A binder for this site on eukaryotic cytochrome b-c1 complex subunit 6 must cover a largely helical surface where aromatic and aliphatic side chains lie among acidic and basic ones. Burying the nonpolar groups risks stripping water from their charged neighbours, which then need other partners. The structures and outcomes described here are computed predictions, and none has been measured.

Target sequence: MAGEEPVDVMPQIREECKPKCADSFQKYEACVQRVAAKGVGACDGQYFDFLHCIDKCSVPKIFKHLK

Starting antibody Fv: VH: EVQLEESGGGLVTPGGSLRLSCAASGYTFSTYNMSWVRQTPEKRLEWVAFIDYAGRYKSYPDTVKGRFTISRDDAKNTLYLQMSSLQSEDTAMYYCTRNLLRGFDYWGRGTTLTVSS VL: QAVVTQESALTTSPGETVTLTCRSSTGAVTDDNFANWVQEKPDHLFTGLIGATSERMAGVPVRFSGSLIGGKAALTITGAQTEDEAIYFCALQIGRGWVFGGGTKLTVL

The two are predicted to dock like this:
Amino acid sequence: MAGEEPVDVMPQIREECKPKCADSFQKYEACVQRVAAKGVGACDGQYFDFLHCIDKCSVPKIFKHLK
Amino acid sequence: EVQLEESGGGLVTPGGSLRLSCAASGYTFSTYNMSWVRQTPEKRLEWVAFIDYAGRYKSYPDTVKGRFTISRDDAKNTLYLQMSSLQSEDTAMYYCTRNLLRGFDYWGRGTTLTVSS
Amino acid sequence: QAVVTQESALTTSPGETVTLTCRSSTGAVTDDNFANWVQEKPDHLFTGLIGATSERMAGVPVRFSGSLIGGKAALTITGAQTEDEAIYFCALQIGRGWVFGGGTKLTVL
């Protein structure tokens, strides 16, 4: 690969990675439900964990697209 | 060609406020995470703000938390940094940068903030 | 507070292989730190080189490579060129933020 700016494949890759990150996303959704029921709290940490999982899954997929 | 252009820097007295802007072009702005990074007069790089592509998650180091707010306007391809309660330690060159896999692949040329009495 | 440490200066010659390292005070650097490398040239020209430990950014010459060696992140320049004279920063994801190293000044003589 000549090192050109890659085609924007990030939305596709994120969708491909969502199933592998279902557990972290479920923990985020559970947090959202608890906050709604109690009226207090935040779910930033759970959302970060989901994003971290997505980014980790994305590494090998970006490498394949840049070939 | 990816381009990032910061603006809005200047001279402020301690306790003042300022908003930085970053105009983005040459890529699909709305699908990328973005950060602000500053270089101090001592030439150290410090990360100061992060916003994800959806604008749902924002984070800051403790040194600026509560004083700085990152935001994005995807319709205008513009990233912002609202700064308040500025201190002399905030004096730096401020860079807009694009995140790719939690790295910093494209950088602007920076805008200078000087906080001095 | 986490500290990320780099060599303050290194000298090499055109055609030589040089390796820069990036150590974390919190422990061994792993792929979970998403180590990344940034080049600074005069005047304040910053360019991302490597992300996610070893992923070369678009347009970066193949002589630049990233790895983990002995619990540190490493940037290797295989066949250094005079235009590679620059300051190189590493950054690590630690917690929910990033910590930059102090930078390595690379001189190519």
């Amino acid at each position: 690969m000549a090192g050109e700016e890659p085609v924007d494949v990030m939305p596709q890759i994120r969708e491909e990675c969502k199933p592998k990150c279902a557990d972290s996303f479920q923990k985020y959704e559970a947090c959202v439900q608890r906050v709604a029921a109690k009226g207090v709290g935040a779910c930033d940490g759970q959302y970060f964990d989901f994003l971290h999982c997505i980014d980790k899954c994305s590494v090998p997929k970006i490498f394949k697209h840049l070939k | 060609e990816v381009q990032l252009e910061e603006s809005g820097g200047g001279l402020v007295t301690p306790g003042g406020s300022l908003r930085l802007s970053c105009a983005a072009s040459g890529y699909t702005f709305s699908t990328y995470n973005m950060s602000w990074v500053r270089q101090t007069p001592e030439k150290r790089l410090e990360w100061v703000a992060f916003i994800d592509y959806a604008g749902r998650y924002k984070s800051y180091p403790d040194t600026v938390k509560g004083r700085f707010t990152i935001s994005r306007d995807d319709a205008k391809n513009t990233l912002y940094l609202q700064m308040s309660s500025l201190q002399s330690e905030d004096t730096a060159m401020y860079y807009c940068t694009r995140n790719l896999l939690r790295g910093f692949d494209y950088w602007g040329r920076g805008t200078t903030l000087t906080v001095s009495s | 507070q986490a500290v990320v440490t780099q060599e303050s200066a290194l000298t090499t010659s055109p055609g030589e292989t040089v390796t820069l390292t990036c150590r974390s005070s919190t422990g061994a650097v792993t792929d979970d730190n998403f180590a990344n490398w940034v080049q600074e040239k005069p005047d304040h020209l910053f360019t991302g080189l490597i992300g996610a430990t070893s992923e070369r950014m678009a347009g970066v010459p193949v002589r630049f490579s990233g790895s983990l060696i002995g619990g540190k992140a490493a940037l290797t320049i295989t066949g250094a060129q005079t235009e590679d004279e620059a300051i190189y920063f590493c950054a690590l994801q630690i917690g929910r933020g990033w910590v930059f190293g102090g930078g390595t000044k690379l001189t190519v003589l």

Numbering is sequential along each chain rather than by an antibody convention. Each variant is built on and compared with the working design, the best so far, which is initially the starting Fv.

The first variant combines heavy-chain T31→W (CDR-H1) and Y53→E (CDR-H2) with light-chain Q93→I and G95→M (CDR-L3), and scores level with the working design. Heavy-chain W31 still covers target D8 and P11 but lacks threonine's hydrogen bond to D8, while heavy-chain E53 rests against target R14 without forming a salt bridge. Light-chain I93 packs better on target F48, whereas light-chain M95 finds no stable partner. Gains and losses may cancel.

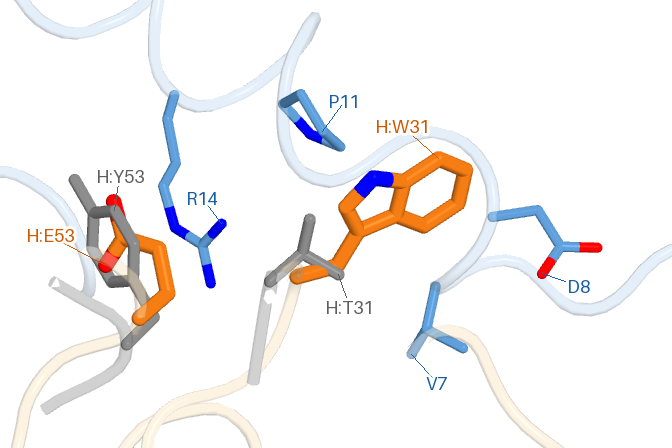
Heavy-chain T31→W and Y53→E near target D8, P11 and R14, with old side chains gray, new ones orange and target residues blue. Only one of the repeated predictions is pictured each time, with dashes for its possible hydrogen bonds; the description keeps to bonds found in a majority of the models.

With heavy-chain T28→N, T31→Q and R56→I and light-chain A58→G, predicted affinity is essentially unchanged. Heavy-chain Q31 gives up target D8 for an added hydrogen bond to target R14, and heavy-chain I56, in CDR-H2, lies against target Y47 as arginine does. The other edits sit at or beyond the edge of the interface.

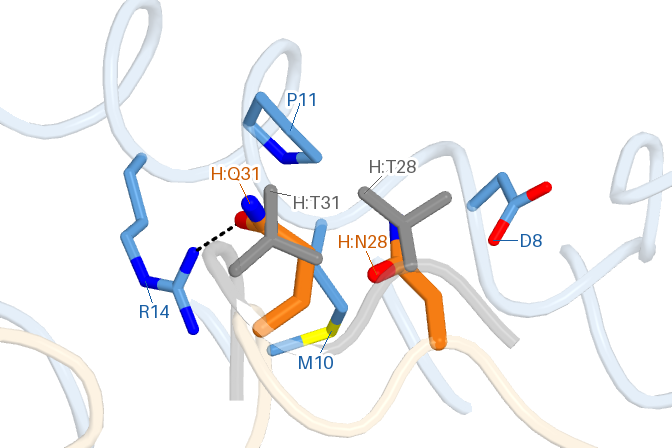
Heavy-chain T31→Q and T28→N beside target D8, P11 and R14.

Heavy-chain A54→S and Y57→H (CDR-H2), together with light-chain F34→Y (CDR-L1), score below the working design. The complex cannot be modelled reliably, so only the old contacts are known: heavy-chain Y57 covers target D44, Y47, F48 and L51, and light-chain F34 covers target H52, D55 and K56. Added polarity may disturb either patch.

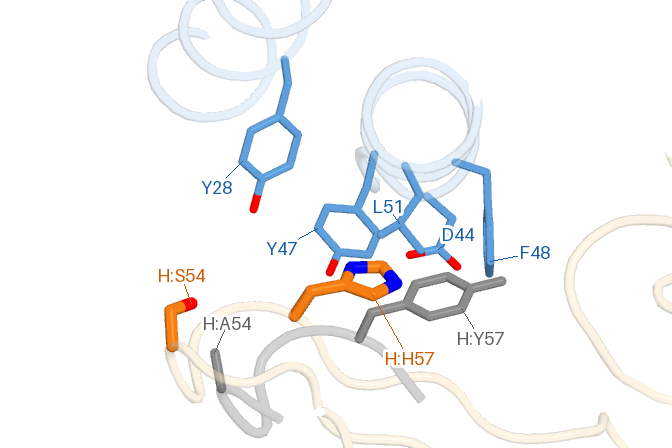
Heavy-chain Y57→H and A54→S with target D44, Y47, F48 and L51.

Heavy-chain T28→D alone leaves computed binding about the same. The threonine, in CDR-H1, only grazes target D8, and aspartate brings a like charge close to it. Water probably screens the repulsion at this peripheral position.

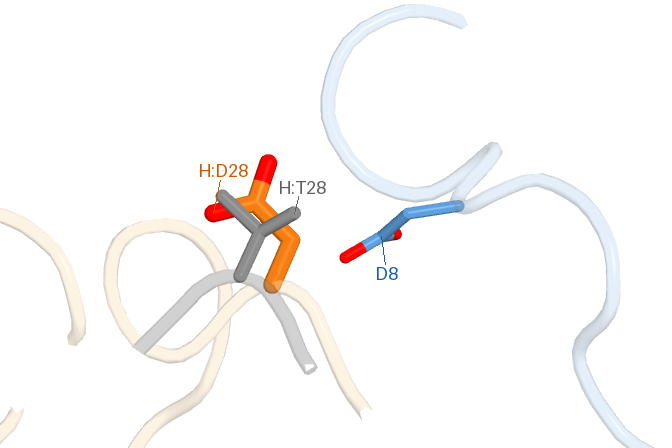
Heavy-chain T28→D next to target D8.

Predicted affinity decreases with heavy-chain R56→T and Y57→I plus light-chain F34→Y, and no dependable structure emerges. The shorter, branched heavy-chain residues may cover target Y47 and F48 poorly. However, the light-chain tyrosine also appears in the earlier unreliable model and could be responsible for both.

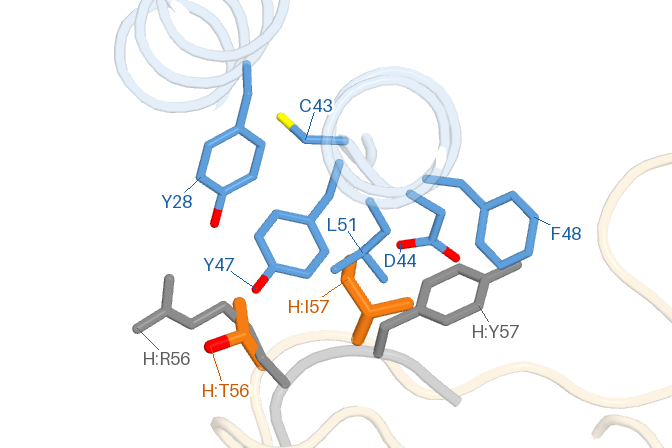
Heavy-chain Y57→I and R56→T near target D44, Y47, F48 and L51.

The combination of heavy-chain Y57→W and R102→L (CDR-H3) with light-chain R96→Y (CDR-L3) also scores below the working design, with an uncertain binding geometry. It removes the salt bridge from heavy-chain R102 to target D55 and alters three side chains that meet target F48. Crowding or an unpartnered carboxylate could account for the decline.

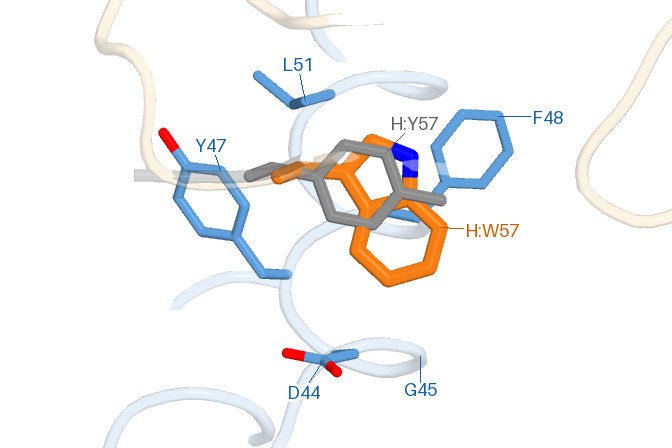
Heavy-chain Y57→W among target D44, Y47, F48 and L51.

Heavy-chain Y53→F makes no appreciable difference to predicted affinity. Either ring packs against target R14, so the hydroxyl appears dispensable. None of the edits so far is retained.

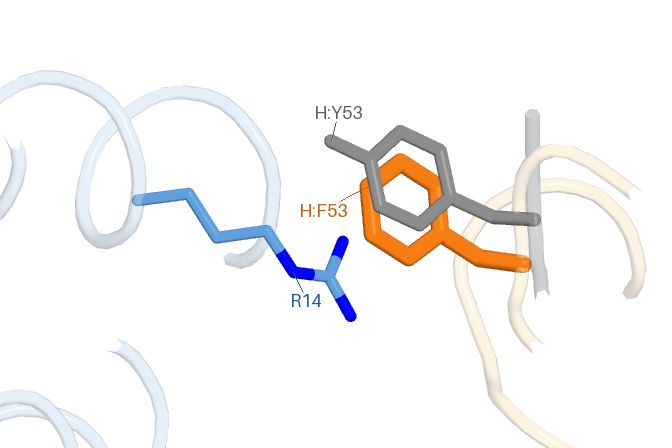
Heavy-chain Y53→F against target R14.

With the single edit heavy-chain N33→H, in CDR-H1, computed binding goes up sharply. Asparagine only brushes target R14, whereas histidine packs on target L51 and hydrogen-bonds to target D55. The imidazole seems well matched to this spot, offering a flat face to the leucine and a donor to the neighbouring carboxylate. Heavy-chain T31 and L101 also gain contact with target M10, and heavy-chain L100 with target F63, although the hydrogen bond to target D8 is lost. This variant becomes the working design.

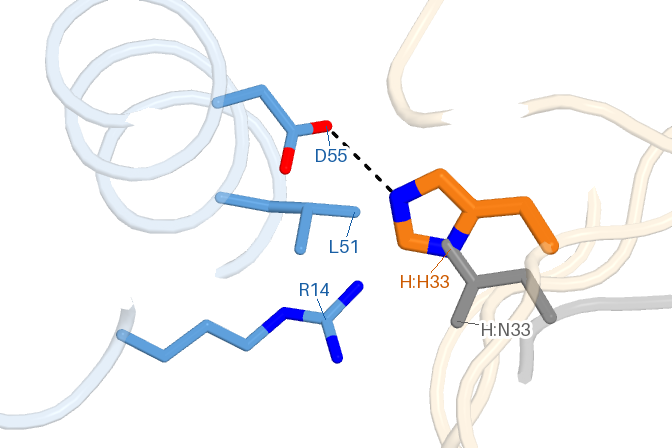
Heavy-chain N33→H with target R14, L51 and D55.

The next variant carries heavy-chain Y57→F and R102→Q with light-chain Q93→L, and it scores above the working design. Heavy-chain F57 preserves the packing on target D44, Y47 and F48. Heavy-chain Q102 replaces the salt bridge to target D55 with a hydrogen bond, which may suffice now that heavy-chain H33 shares that carboxylate. Light-chain L93 turns a glancing contact with target F48 into nonpolar packing, and light-chain R96 gains a salt bridge to target D49. The contributions cannot be separated, and all three edits are carried forward.

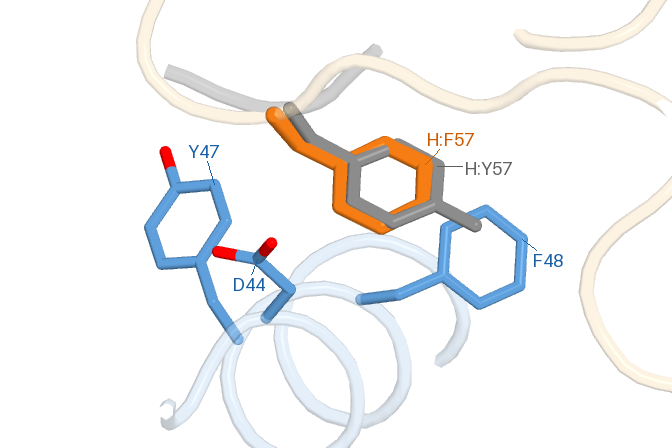
Heavy-chain Y57→F beside target D44, Y47 and F48.

Computed binding goes down with heavy-chain R56→M, F57→L and Q102→Y plus light-chain R96→S. Heavy-chain Y102 spreads over target H52, D55, K56 and V59 but no longer hydrogen-bonds to D55. Heavy-chain M56 loses a hydrogen bond to target Y28, and heavy-chain L57 loses target D44. Light-chain S96 reaches neither target F48 nor D49. The tyrosine's broader footprint apparently does not repay these losses.

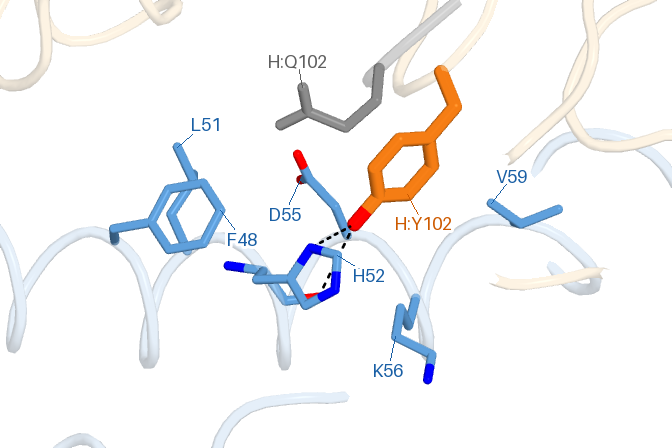
Heavy-chain Q102→Y among target H52, D55, K56 and V59.

Heavy-chain Y32→L and L100→G, combined with light-chain D32→R and F34→M, score far below the working design. Heavy-chain L32 keeps its contact with target V7, but glycine removes the CDR-H3 leucine that covers target M10 and F63. In CDR-L1, charge reversal breaks the salt bridge to target K56, and methionine retains only target H52 from the phenylalanine's contacts. Heavy-chain Q102 also disengages from target D55, so both nonpolar and polar losses probably contribute.

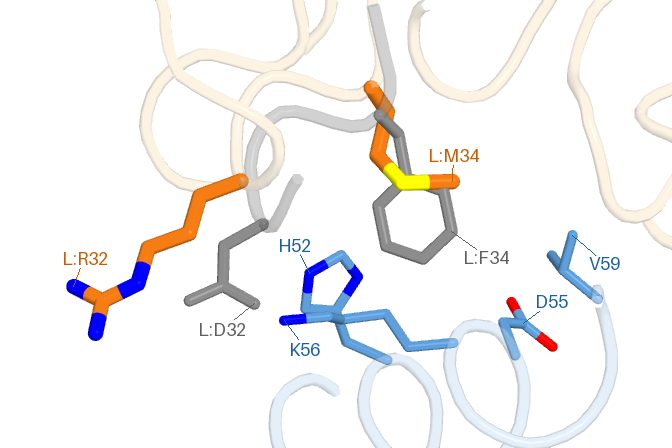
Light-chain F34→M and D32→R facing target H52, D55 and K56.

Heavy-chain R56→N, F57→Y and Q102→T together bring a large decrease in predicted affinity. Heavy-chain N56 hydrogen-bonds to target Y47 instead of Y28, and the restored tyrosine packs just as phenylalanine does. The clearest loss is at target D55, which the short heavy-chain T102 hardly reaches. That is a plausible cause, though it is not isolated.

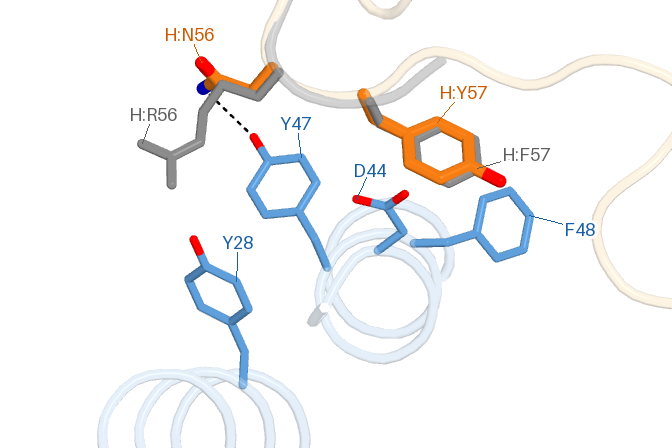
Heavy-chain F57→Y and R56→N with target Y28, D44, Y47 and F48.

For heavy-chain D52→V and L100→K with light-chain F34→G and R56→K, computed binding goes down steeply, and the binder cannot be placed with confidence. Valine cannot reproduce the hydrogen bond from heavy-chain D52, in CDR-H2, to target Y47. Lysine puts a charge where leucine meets target M10 and F63, and glycine removes the ring over target H52, D55 and K56. The conservative light-chain edit near target F63 seems the least likely cause.

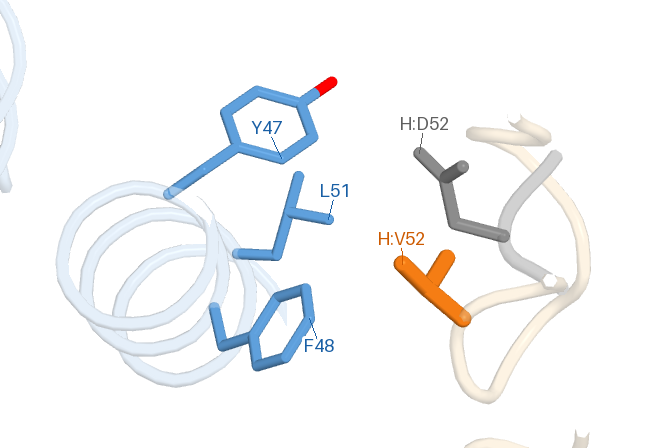
Heavy-chain D52→V near target Y47, F48 and L51.

A variant with heavy-chain D52→Y and F57→L and light-chain D32→W scores below the working design. The new residues all pack: the heavy-chain pair on target F48 and L51, and the tryptophan on target H52, C53 and K56. Yet the hydrogen bond to target Y47 and the salt bridge to target K56 disappear, and heavy-chain H33 leaves target L51. Bulk seems a poor substitute for these small polar partners.

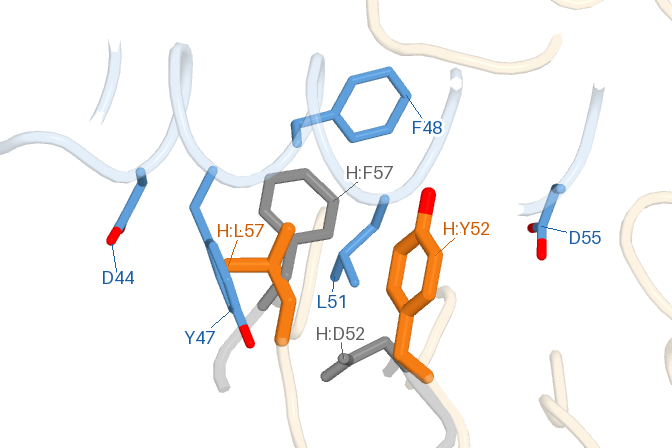
Heavy-chain F57→L and D52→Y with target Y47, F48 and L51.

Predicted affinity decreases greatly with heavy-chain H33→N and A54→D plus light-chain R96→P. The reversion gives up the histidine's contacts with target L51 and D55, consistent with its earlier effect alone. Heavy-chain D54 has no lasting contact, and light-chain P96 keeps target F48 but cannot pair with target D49.

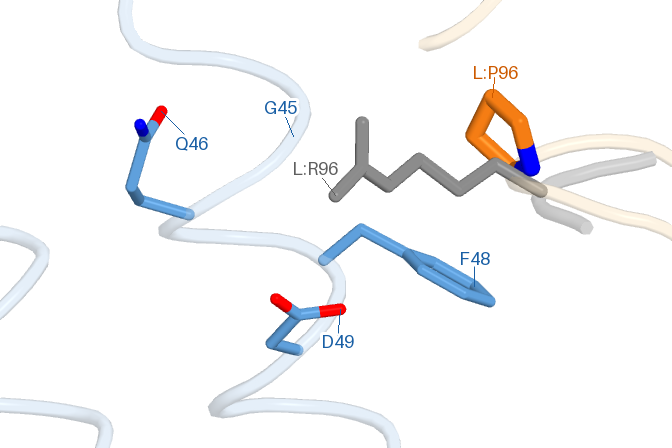
Light-chain R96→P beside target G45, F48 and D49.

With heavy-chain T31→D, A54→L and G103→I and light-chain M57→L, computed binding goes up. Heavy-chain I103 adds a CDR-H3 side chain against target F63, which light-chain L57 touches from CDR-L2 as methionine does. Heavy-chain L100 gains target I62, and light-chain F34 gains target V59. Heavy-chain D31 loses target V7 and P11 but keeps the backbone hydrogen bond to R14, while heavy-chain L54 remains marginal. Fuller burial around target F63 is a likely explanation, although no edit is tested alone. All four enter the working design.

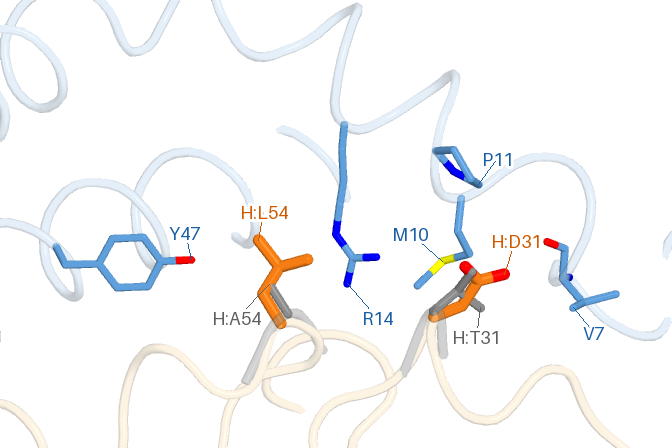
Heavy-chain T31→D and A54→L near target M10, R14 and Y47.

Heavy-chain D52→Y and R98→Y with light-chain L57→F score far below this working design. Heavy-chain Y52 again trades the hydrogen bond to target Y47 for packing, and heavy-chain H33 again leaves target L51. Heavy-chain Y98 forfeits the CDR-H3 salt bridge to target E5. Light-chain F57 still meets target F63, but heavy-chain L100 no longer does, and light-chain E55 separates from target K67. The larger rings may displace their neighbours.

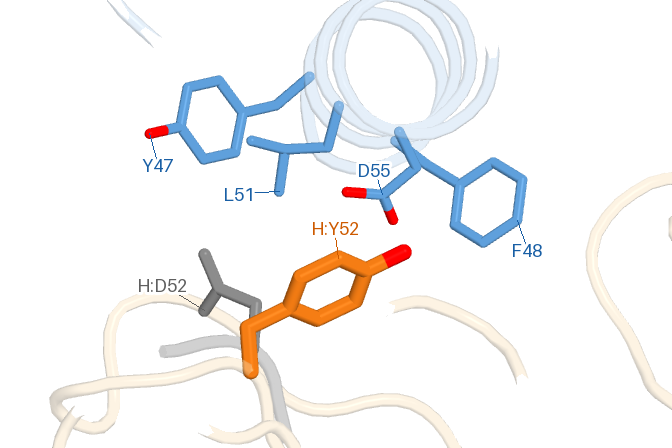
Heavy-chain D52→Y among target Y47, F48, L51 and D55.

Combining heavy-chain D31→S, H33→R and R56→I with light-chain L93→Q makes computed binding go down markedly. Heavy-chain R33 forms a salt bridge with target D55 but does not cover target L51, suggesting that charge cannot replace the histidine's fit. Heavy-chain S31 loses target M10 and R14, heavy-chain I56 and D52 lose target Y47, and a new hydrogen bond from light-chain Q93 to target H52 does not compensate.

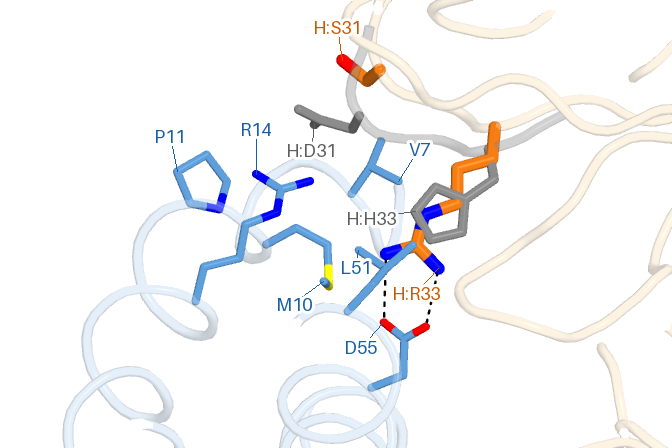
Heavy-chain D31→S and H33→R with target M10, R14, L51 and D55.

The best design overall carries heavy-chain T31→D, N33→H, A54→L, Y57→F, R102→Q and G103→I, with light-chain M57→L and Q93→L. It scores far above the starting Fv, and its interface is predicted with confidence.

Final Fv: VH: EVQLEESGGGLVTPGGSLRLSCAASGYTFSDYHMSWVRQTPEKRLEWVAFIDYLGRFKSYPDTVKGRFTISRDDAKNTLYLQMSSLQSEDTAMYYCTRNLLQIFDYWGRGTTLTVSS VL: QAVVTQESALTTSPGETVTLTCRSSTGAVTDDNFANWVQEKPDHLFTGLIGATSERLAGVPVRFSGSLIGGKAALTITGAQTEDEAIYFCALLIGRGWVFGGGTKLTVL

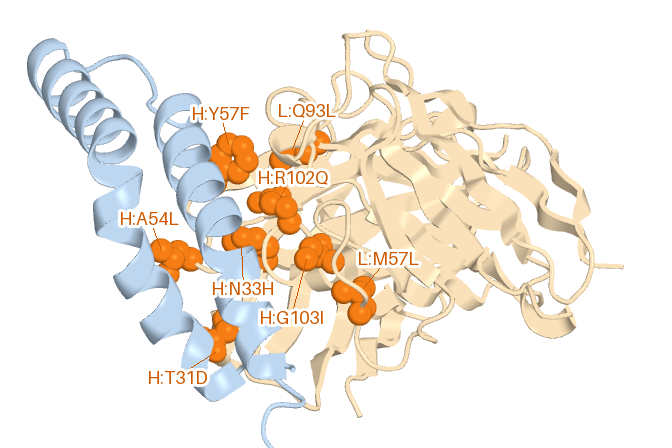
The whole final complex, with the target pale blue, the binder pale orange and side chains that differ from the start as orange spheres.

The predictions favor a binder that covers two nonpolar patches while pairing the charges around them. The best-supported choice is histidine at heavy-chain 33, spanning target L51 and D55; preferences at the other key positions rest on combined edits. Target Y47 and F48 are best served by a phenyl ring at heavy-chain 57, helped at F48 by light-chain L93. The patch formed by target M10, V59, I62 and F63 suits aliphatic residues at heavy-chain 100, 101 and 103 and light-chain 57, and light-chain F34 covers the adjoining helix face.

Among polar positions, the models favor a hydrogen-bond donor at heavy-chain 102 long enough to reach target D55, and the small heavy-chain D52 for target Y47. They also favor keeping the salt bridges from light-chain D32, E55 and R96 to target K56, K67 and D49, respectively, and from heavy-chain R98 to target E5. Heavy-chain 28 and 53 tolerate the edits tried. The changes to avoid are replacing these polar partners with bulky rings, reversing their charge, and truncating or charging the side chains that cover the nonpolar patches.